Designing a minibinder for the anti-sigma factor antagonist from Jatrophihabitans

Target sequence: MSSLSLSARRENGTAVLSLDGELDLATVPALRDTALAELGEPGTATLVLDLARLTFLDSTGIGCWIELRNHAEGAGKELALRAVPAAARRTVTIAGLAPVFGIDAS

Starting binder sequence: MMSEEEIKKIIRQNLRRIEKLLEKGVKSEESKEDLRILIHALIQLTILLIQMKKKKEKEKEKN

In silico complex, binder last:
């Protein structure tokens, strides 16, 4: 029922992964597997998650983003979020994680 | 890049928020979701802190 469509493109050392739909327990595995594959590419220094079309986010999605950021840093790479929707900002703010992702919490 | 002290501050804040939620009782779906968010964040921030300490220890060994 819930769905997440992922599309990826590369811009030099940056991979941009666009999330379209819902990020929850059912769809997290798809994001995790795809993002880890992009982070594993030798030419990738930065993975950007484009959230402009994200319509739903829960705590499992937040956990996934933290896991991916930790993995990227362990590999000497960077994870960044782009176009964070208002609902996701609330969830990130409750967790106190706005600084972790470089998001203005105000 | 966040410092270890900034991460520890967030961990302490999350622990205080969890304590307050538990004192009030976790009955509503909103408070259950808030608790889940805080626990997930706590676990992942702790992992991040451990990774940062390991990196720091390796650099100290190199001088």
């Amino acid at each position: 029922m819930s769905s997440l469509s992922l599309s990826a493109r590369r811009e030099n050392g940056t991979a941009v992964l666009s999330l379209d739909g819902e990020l929850d327990l059912a769809t997290v595995p798809a994001l995790r597997d795809t993002a880890l594959a992009e982070l594993g590419e030798p030419g990738t220094a930065t993975l950007v998650l484009d959230l402009a079309r994200l319509t739903f986010l829960d705590s499992t999605g937040i956990g996934c983003w933290i896991e991916l950021r930790n993995h990227a840093e362990g590999a000497g790479k960077e994870l960044a979020l782009r176009a964070v929707p208002a609902a996701a900002r609330r969830t990130v703010t409750i967790a106190g994680l706005a600084p972790v992702f470089g998001i203005d919490a105000s | 890049m966040m410092s270890e002290e900034e991460i520890k501050k967030i961990i302490r804040q999350n622990l205080r928020r969890i304590e307050k939620l538990l004192e009030k009782g976790v009955k509503s779906e909103e408070s259950k979701e808030d608790l889940r968010i805080l626990i997930h964040a706590l676990i992942q921030l702790t992992i991040l802190l451990i990774q940062m300490k390991k990196k720091k220890e390796k650099e100290k060994e190199k001088n």

All structures and binding effects described here were predicted by computation, and none was measured in a laboratory.

1. Arginine 17 to lysine and glutamine 44 to phenylalanine: predicted binding held steady against the starting binder. Lys17, in the binder's first helix, preserved the hydrogen bond to the backbone of target Ile94. In the second helix, Gln44 had touched target Ile66 and Glu67 and made a backbone hydrogen bond with Asn70, whereas Phe44 lay against Thr60 and Gly63. Neither swap was kept.

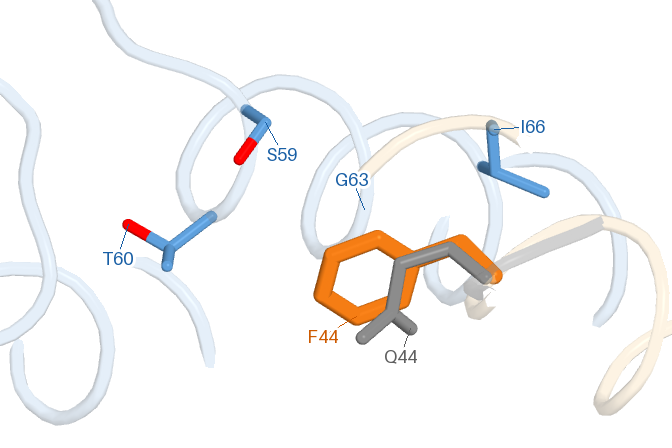
Glutamine 44 to phenylalanine near target Ser59, Thr60, Gly63 and Ile66, with the old binder overlaid on the new pose, the old side chain gray, the new one orange and target residues blue. Each close-up shows one of several predicted models, with close polar atoms joined by dashes; some don't hold up in repeat predictions, and the text doesn't count them.

2. In the alanine 41 to arginine variant, the binder's predicted hold was far weaker. Ala41 had only grazed target Ile66, Ala95 and Leu97, a nonpolar patch that probably could not accommodate a long, charged side chain. The complex could not be modelled reliably, and the swap was dropped.

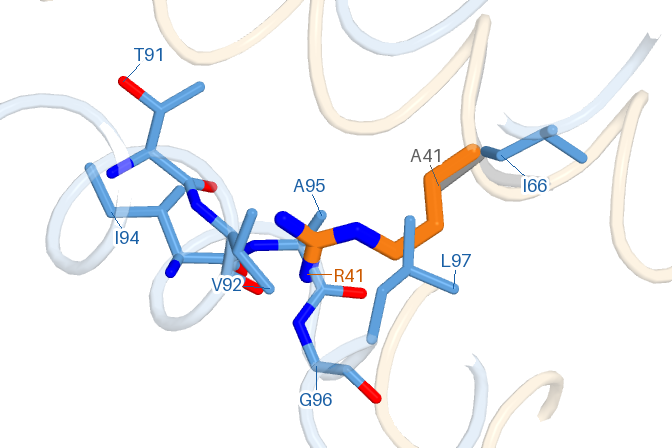
Alanine 41 to arginine, overlaid on the earlier pose near target Ile66, Ala95 and Leu97.

3. Following the swaps of asparagine 14 to phenylalanine and histidine 40 to tyrosine, predicted binding was sharply reduced. Asn14 had hydrogen-bonded to the backbone of target Ala95, and His40 to that of Ser59 while also touching Thr60. Phenylalanine's side chain cannot form such a bond, and tyrosine may have been too bulky, but no dependable pose emerged and either could have been responsible. Both were discarded.

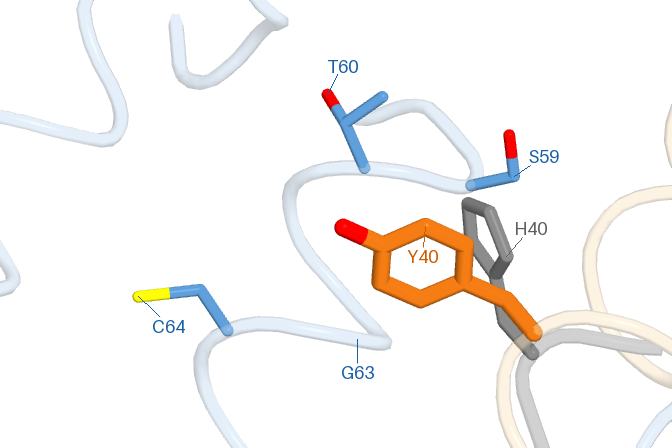
Histidine 40 to tyrosine beside target Ser59, Thr60, Gly63 and Cys64.

4. Leucine 48 to tyrosine with glutamine 51 to arginine made little difference to predicted binding. Tyr48 retained leucine's contact with target Asn70 and added a hydrogen bond to Glu73, while Arg51, like the glutamine, only brushed Asn70. Binder Glu30 also settled against target Arg90. The starting binder remained the best design so far.

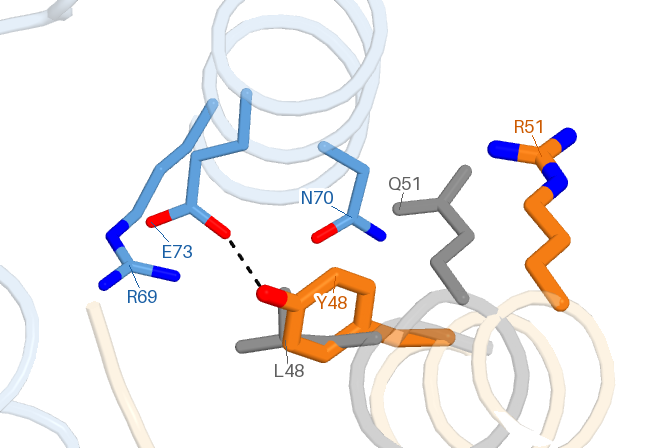
Leucine 48 to tyrosine and glutamine 51 to arginine near target Arg69, Asn70 and Glu73.

5. For leucine 48 to tyrosine alone, predicted binding moved in neither direction. The hydrogen bond to target Glu73 reappeared, and binder Met2 and Glu30 gained contact with target Arg69 and Arg90, respectively. A hydrogen bond between polar surface groups may do little more than replace bonds to water. The swap was not kept.

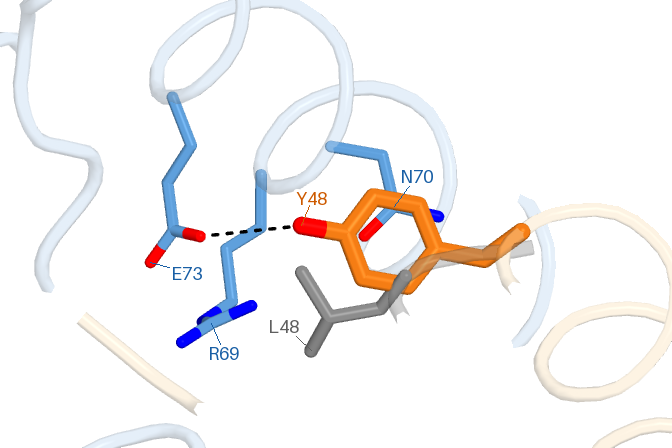
Leucine 48 to tyrosine beside target Arg69, Asn70 and Glu73.

6. Methionine 2 to leucine: computed binding stayed level with the best design so far. Met2, in the binder's opening loop, had rested on target Pro99 and Val100, and the shorter leucine reached only Val100. The Pro99 contact thus seemed dispensable, though Met2 was retained.

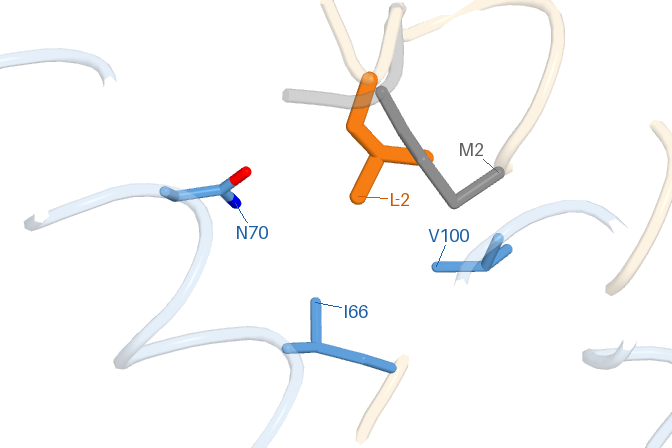
Methionine 2 to leucine near target Ile66, Asn70 and Val100, with the old binder overlaid on the new pose.

7. In the histidine 40 to asparagine variant, the modelled hold on the target was essentially unchanged. Asn40 still touched target Ser59 but gave up both the hydrogen bond to its backbone and the contact with Thr60. Either these were worth little or the smaller side chain offset their loss. The swap was set aside.

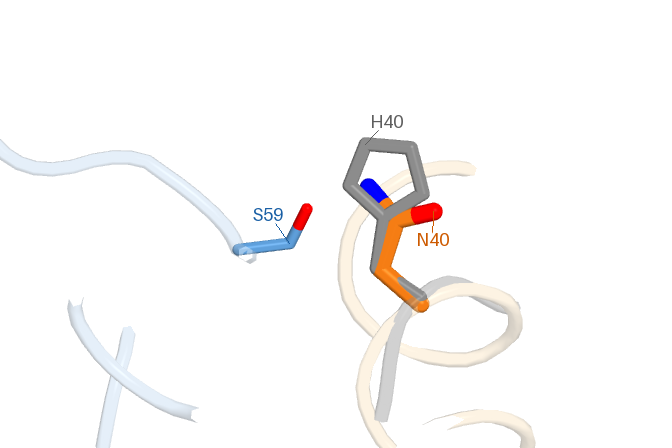
Histidine 40 to asparagine beside target Ser59, with the old binder overlaid on the new pose.

8. Following the swap of leucine 48 to phenylalanine, predicted binding was about the same. The ring leaned on target Asn70 as leucine had. As with tyrosine, a larger nonpolar surface apparently found little to gain from this polar neighbor, and Leu48 stayed.

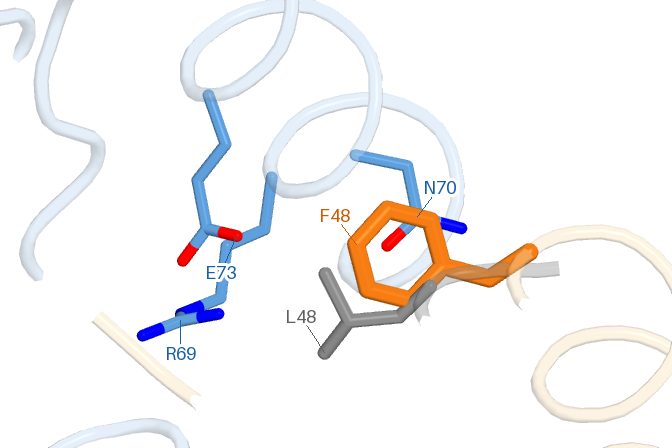
Leucine 48 to phenylalanine near target Arg69, Asn70 and Glu73.

9. Histidine 40 to glycine was a large gain for predicted binding. Gly40 scarcely met target Ser59, losing histidine's hydrogen bond and its contact with Thr60, while binder Gln44 came to rest against target Gly63. Removing the side chain may have let the second helix seat more favorably, which shortening it to asparagine had perhaps not allowed. This became the best design so far.

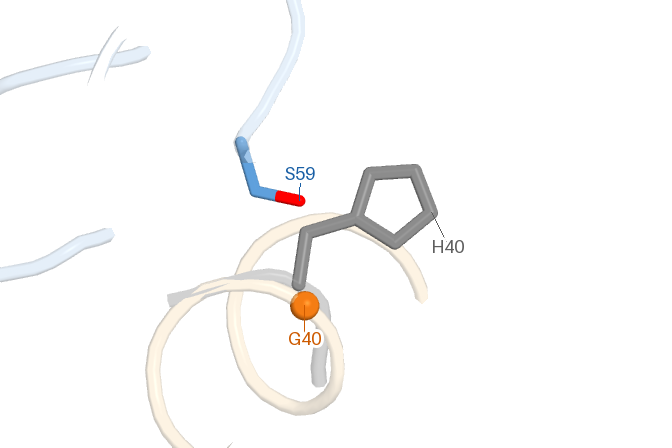
Histidine 40 to glycine beside target Ser59, with the old binder overlaid on the new pose.

10. With alanine 41 to methionine and leucine 48 to isoleucine, predicted binding moved upward. Ala41 had touched target Ala95, whereas Met41 also reached Ser59, Ile62 and Leu97 and made a backbone hydrogen bond with Ser59. Ile48 kept the contact with target Ile66 that leucine had by then acquired, and added Glu67. Binder Met2 and Ile10 both gained contact with target Leu97, and binder Ile37 formed a backbone hydrogen bond with Ser59. Flexible, uncharged methionine plausibly filled the patch that had not tolerated arginine, although the two swaps could not be credited separately. Both were carried forward with Gly40.

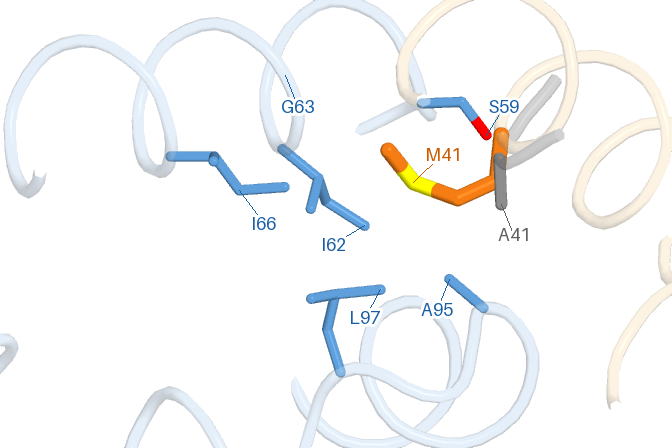
Alanine 41 to methionine among target Ser59, Ile62, Gly63, Ile66, Ala95 and Leu97.

11. Isoleucine 10 to leucine and glutamine 44 to glycine: predicted binding deteriorated greatly against the best design so far. Binder Ile10 had lain against target Leu97, and Gln44 across Ser59, Thr60 and Gly63. A second glycine one turn from Gly40 would remove that cover and could loosen the helix, but the pose was too uncertain to interpret and Leu10 may have contributed. Neither was kept.

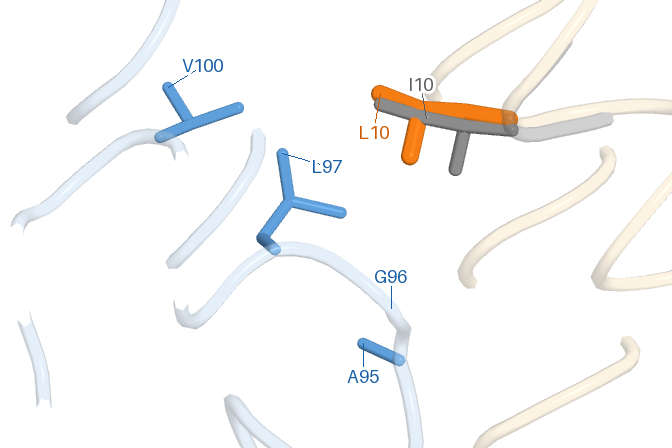
Isoleucine 10 to leucine, overlaid on the earlier pose near target Ala95, Gly96, Leu97 and Val100.

12. In the variant with glutamine 44 to glutamate and methionine 52 to valine, the predicted hold was much the same. Glutamate, nearly identical to glutamine in shape, kept the contacts with target Ser59, Thr60 and Gly63 despite its charge. Binder position 52 had no consistent partner before or after, and binder Met2 slipped off target Leu97. The swaps were not adopted.

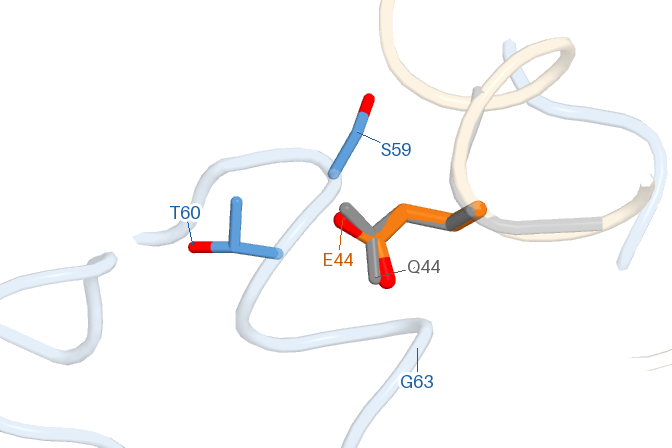
Glutamine 44 to glutamate against target Ser59, Thr60 and Gly63.

13. Following the swap of aspartate 34 to glutamate, computed binding was practically unaltered. Both acids, in the binder's second helix, formed a salt bridge with target Arg90 and touched Ile94, although binder Glu30 no longer nestled against Arg90. The flexible arginine apparently accepted either length, and Asp34 was retained.

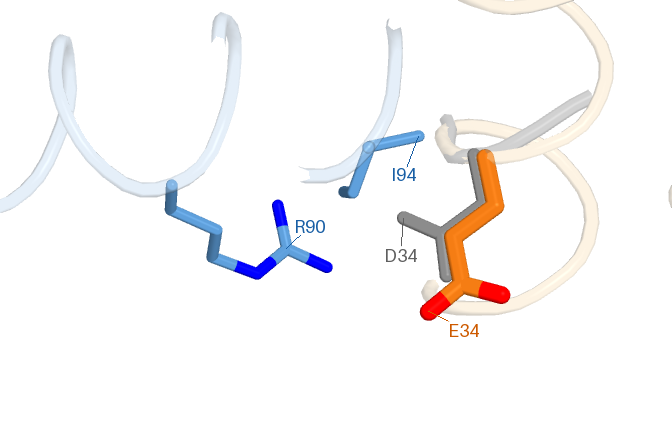
Aspartate 34 to glutamate beside target Arg90 and Ile94.

14. Methionine 1 to lysine with leucine 38 to tyrosine was a loss for predicted binding. Binder Met1 had touched target Asn70 and made a backbone hydrogen bond with Glu73, while Lys1 only skimmed Arg69 and Glu73. Binder Met2 also left target Leu97. Since Tyr38 kept leucine's contact with target Ile94, a loosened opening loop was a plausible cause, though neither swap was tested alone. Both were dropped.

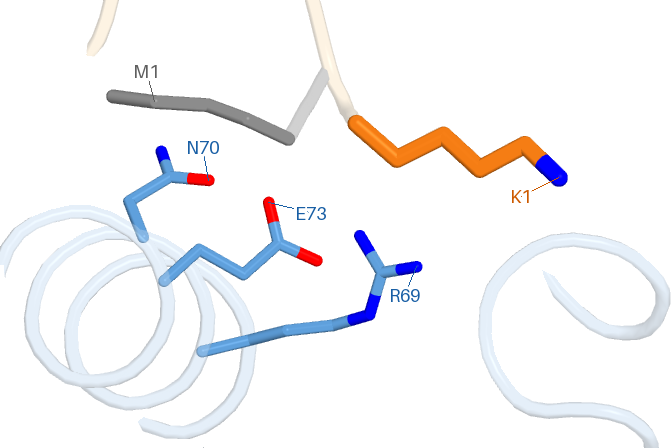
Methionine 1 to lysine near target Arg69, Asn70 and Glu73.

15. For isoleucine 10 to phenylalanine with glutamine 51 to lysine, predicted binding showed no real movement. Phe10 extended from target Leu97 to Val100, and Lys51 turned a glancing contact with target Glu67 into a salt bridge. Binder Met2 again lost Leu97. The added contacts brought no net benefit, perhaps partly because water weakens exposed salt bridges, and the swaps were left behind.

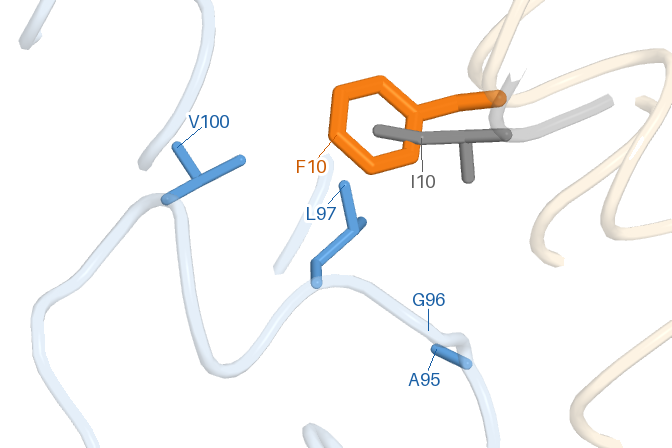
Isoleucine 10 to phenylalanine beside target Ala95, Gly96, Leu97 and Val100.

16. Leucine 45 to lysine: predicted binding fell far below that of the best design so far, and no trustworthy pose was found. Leu45 had made only light contact with target Ile66, so lost contact alone hardly explained the drop. Lysine probably put a charge into nonpolar surroundings or disturbed the binder's own packing. It was discarded.

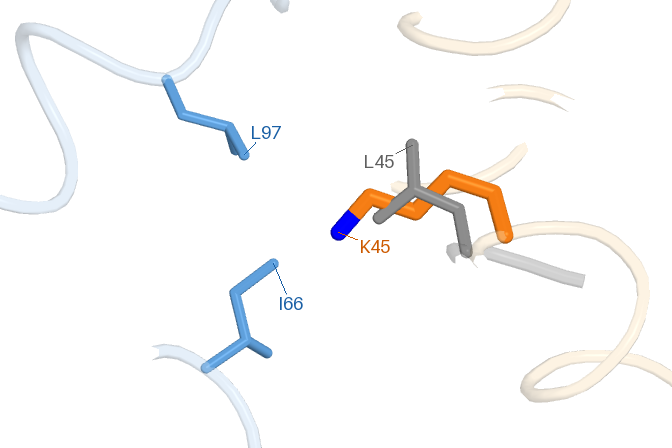
Leucine 45 to lysine near target Ile66 and Leu97.

17. In the glutamine 44 to leucine variant, the modelled hold was far weaker. Leu44 touched target Ser59 and Thr60 but not Gly63, while binder Met41 lost its packing against Ser59 and binder Ile48 parted from Glu67. Glutamate had been tolerated here, as had phenylalanine in the starting binder, and both had reached Gly63. Leucine's shorter, branched shape may therefore have mattered more than its nonpolar character. Gln44 stayed.

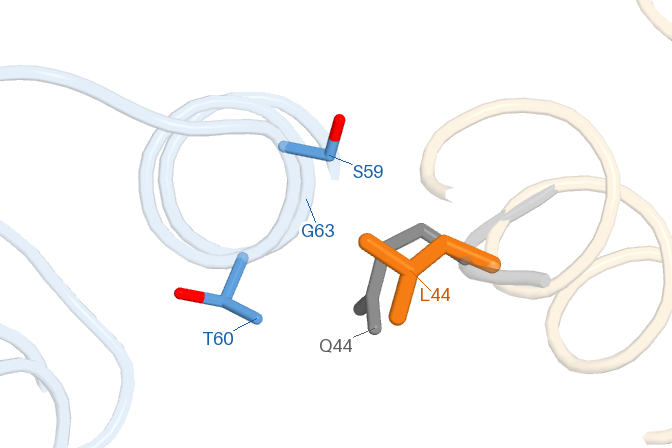
Glutamine 44 to leucine beside target Ser59, Thr60 and Gly63.

18. Following the swaps of methionine 41 to asparagine and isoleucine 48 to tryptophan, predicted binding was greatly reduced. Short, polar Asn41 kept only target Ala95, abandoning Ser59, Ile62 and Leu97. Trp48 traded target Glu67 for Asn70 and Val100, hydrogen-bonding to Asn70 and still touching Ile66. Binder Met1 and Met2 lost contact with target Asn70 and Leu97, respectively, and binder Asn14 lost its bond to Ala95. An emptied nonpolar patch, a bulky ring shifting the helix, or both could have been the cause. Neither swap was kept.

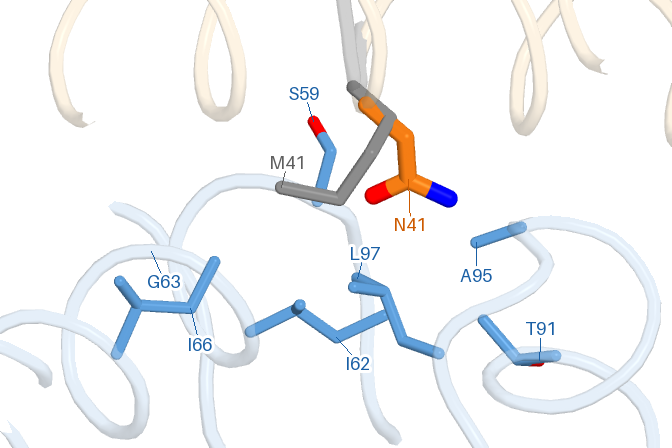
Methionine 41 to asparagine among target Ser59, Ile62, Ile66, Ala95 and Leu97.

19. Isoleucine 37 to alanine was a large loss for predicted binding. Ile37 had fitted against target Thr91, Ile94 and Ala95 and made a backbone hydrogen bond with Ser59, but alanine retained only Thr91. The hydrogen bonds from binder Met41 to Ser59 and from binder Asn14 to Ala95 also disappeared, though Asn14 still leaned on Ala95, and binder Met2 left target Leu97. Ile37 thus appeared to be an anchor that positioned other residues, and it was retained.

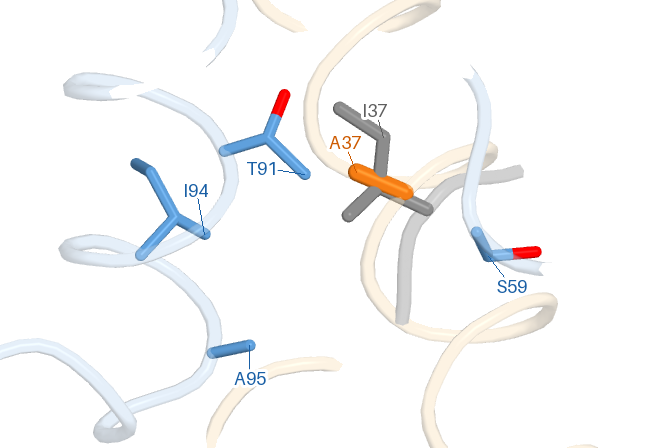
Isoleucine 37 to alanine among target Ser59, Thr91, Ile94 and Ala95.

The best design overall was design 10, combining histidine 40 to glycine, alanine 41 to methionine and leucine 48 to isoleucine. Its interface was modelled with confidence, and it was predicted to bind far better than the starting binder.

Final binder sequence: MMSEEEIKKIIRQNLRRIEKLLEKGVKSEESKEDLRILIGMLIQLTIILIQMKKKKEKEKEKN

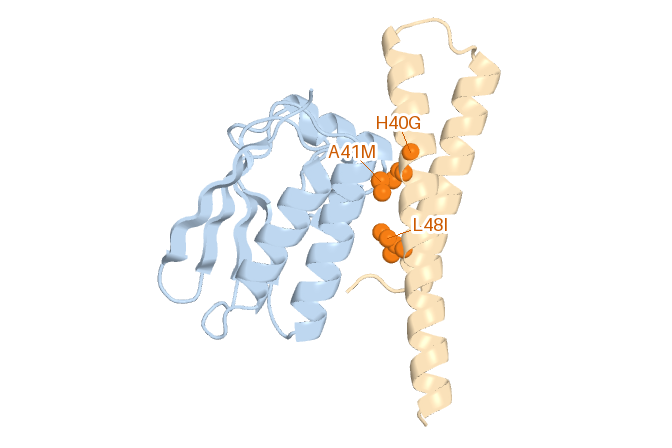
The whole final complex, with the target pale blue, the binder pale orange and the side chains that differ from the start as orange spheres.

The predictions favored a binder whose second helix lay snugly along the target, with glycine at position 40 facing target Ser59. Beside it they favored nonpolar side chains: Ile37 against target Thr91, Ile94 and Ala95, Leu45 near Ile66, and Met41 reaching Ile62 and Leu97, the last adopted together with Ile48 against Ile66 and Glu67. Binder position 44 suited glutamine or glutamate spanning target Ser59, Thr60 and Gly63. Around this core, the favored design kept binder Asn14 and Arg17 bonded to the target backbone at Ala95 and Ile94, acids at 30 and 34 paired with target Arg90, Ile10 and Met2 on target Leu97, and Met1 by target Asn70 and Glu73.

The predictions argued against arginine at binder position 41, lysine at 45, leucine at 44 and alanine at 37. They also disfavored Phe14 with Tyr40, Leu10 with Gly44, Lys1 with Tyr38, and Asn41 with Trp48, though only as pairs. Added polar contacts to target Glu67 and Glu73 brought no predicted gain, so the priority for this target appeared to be clearance at Ser59 and close nonpolar fit beside it.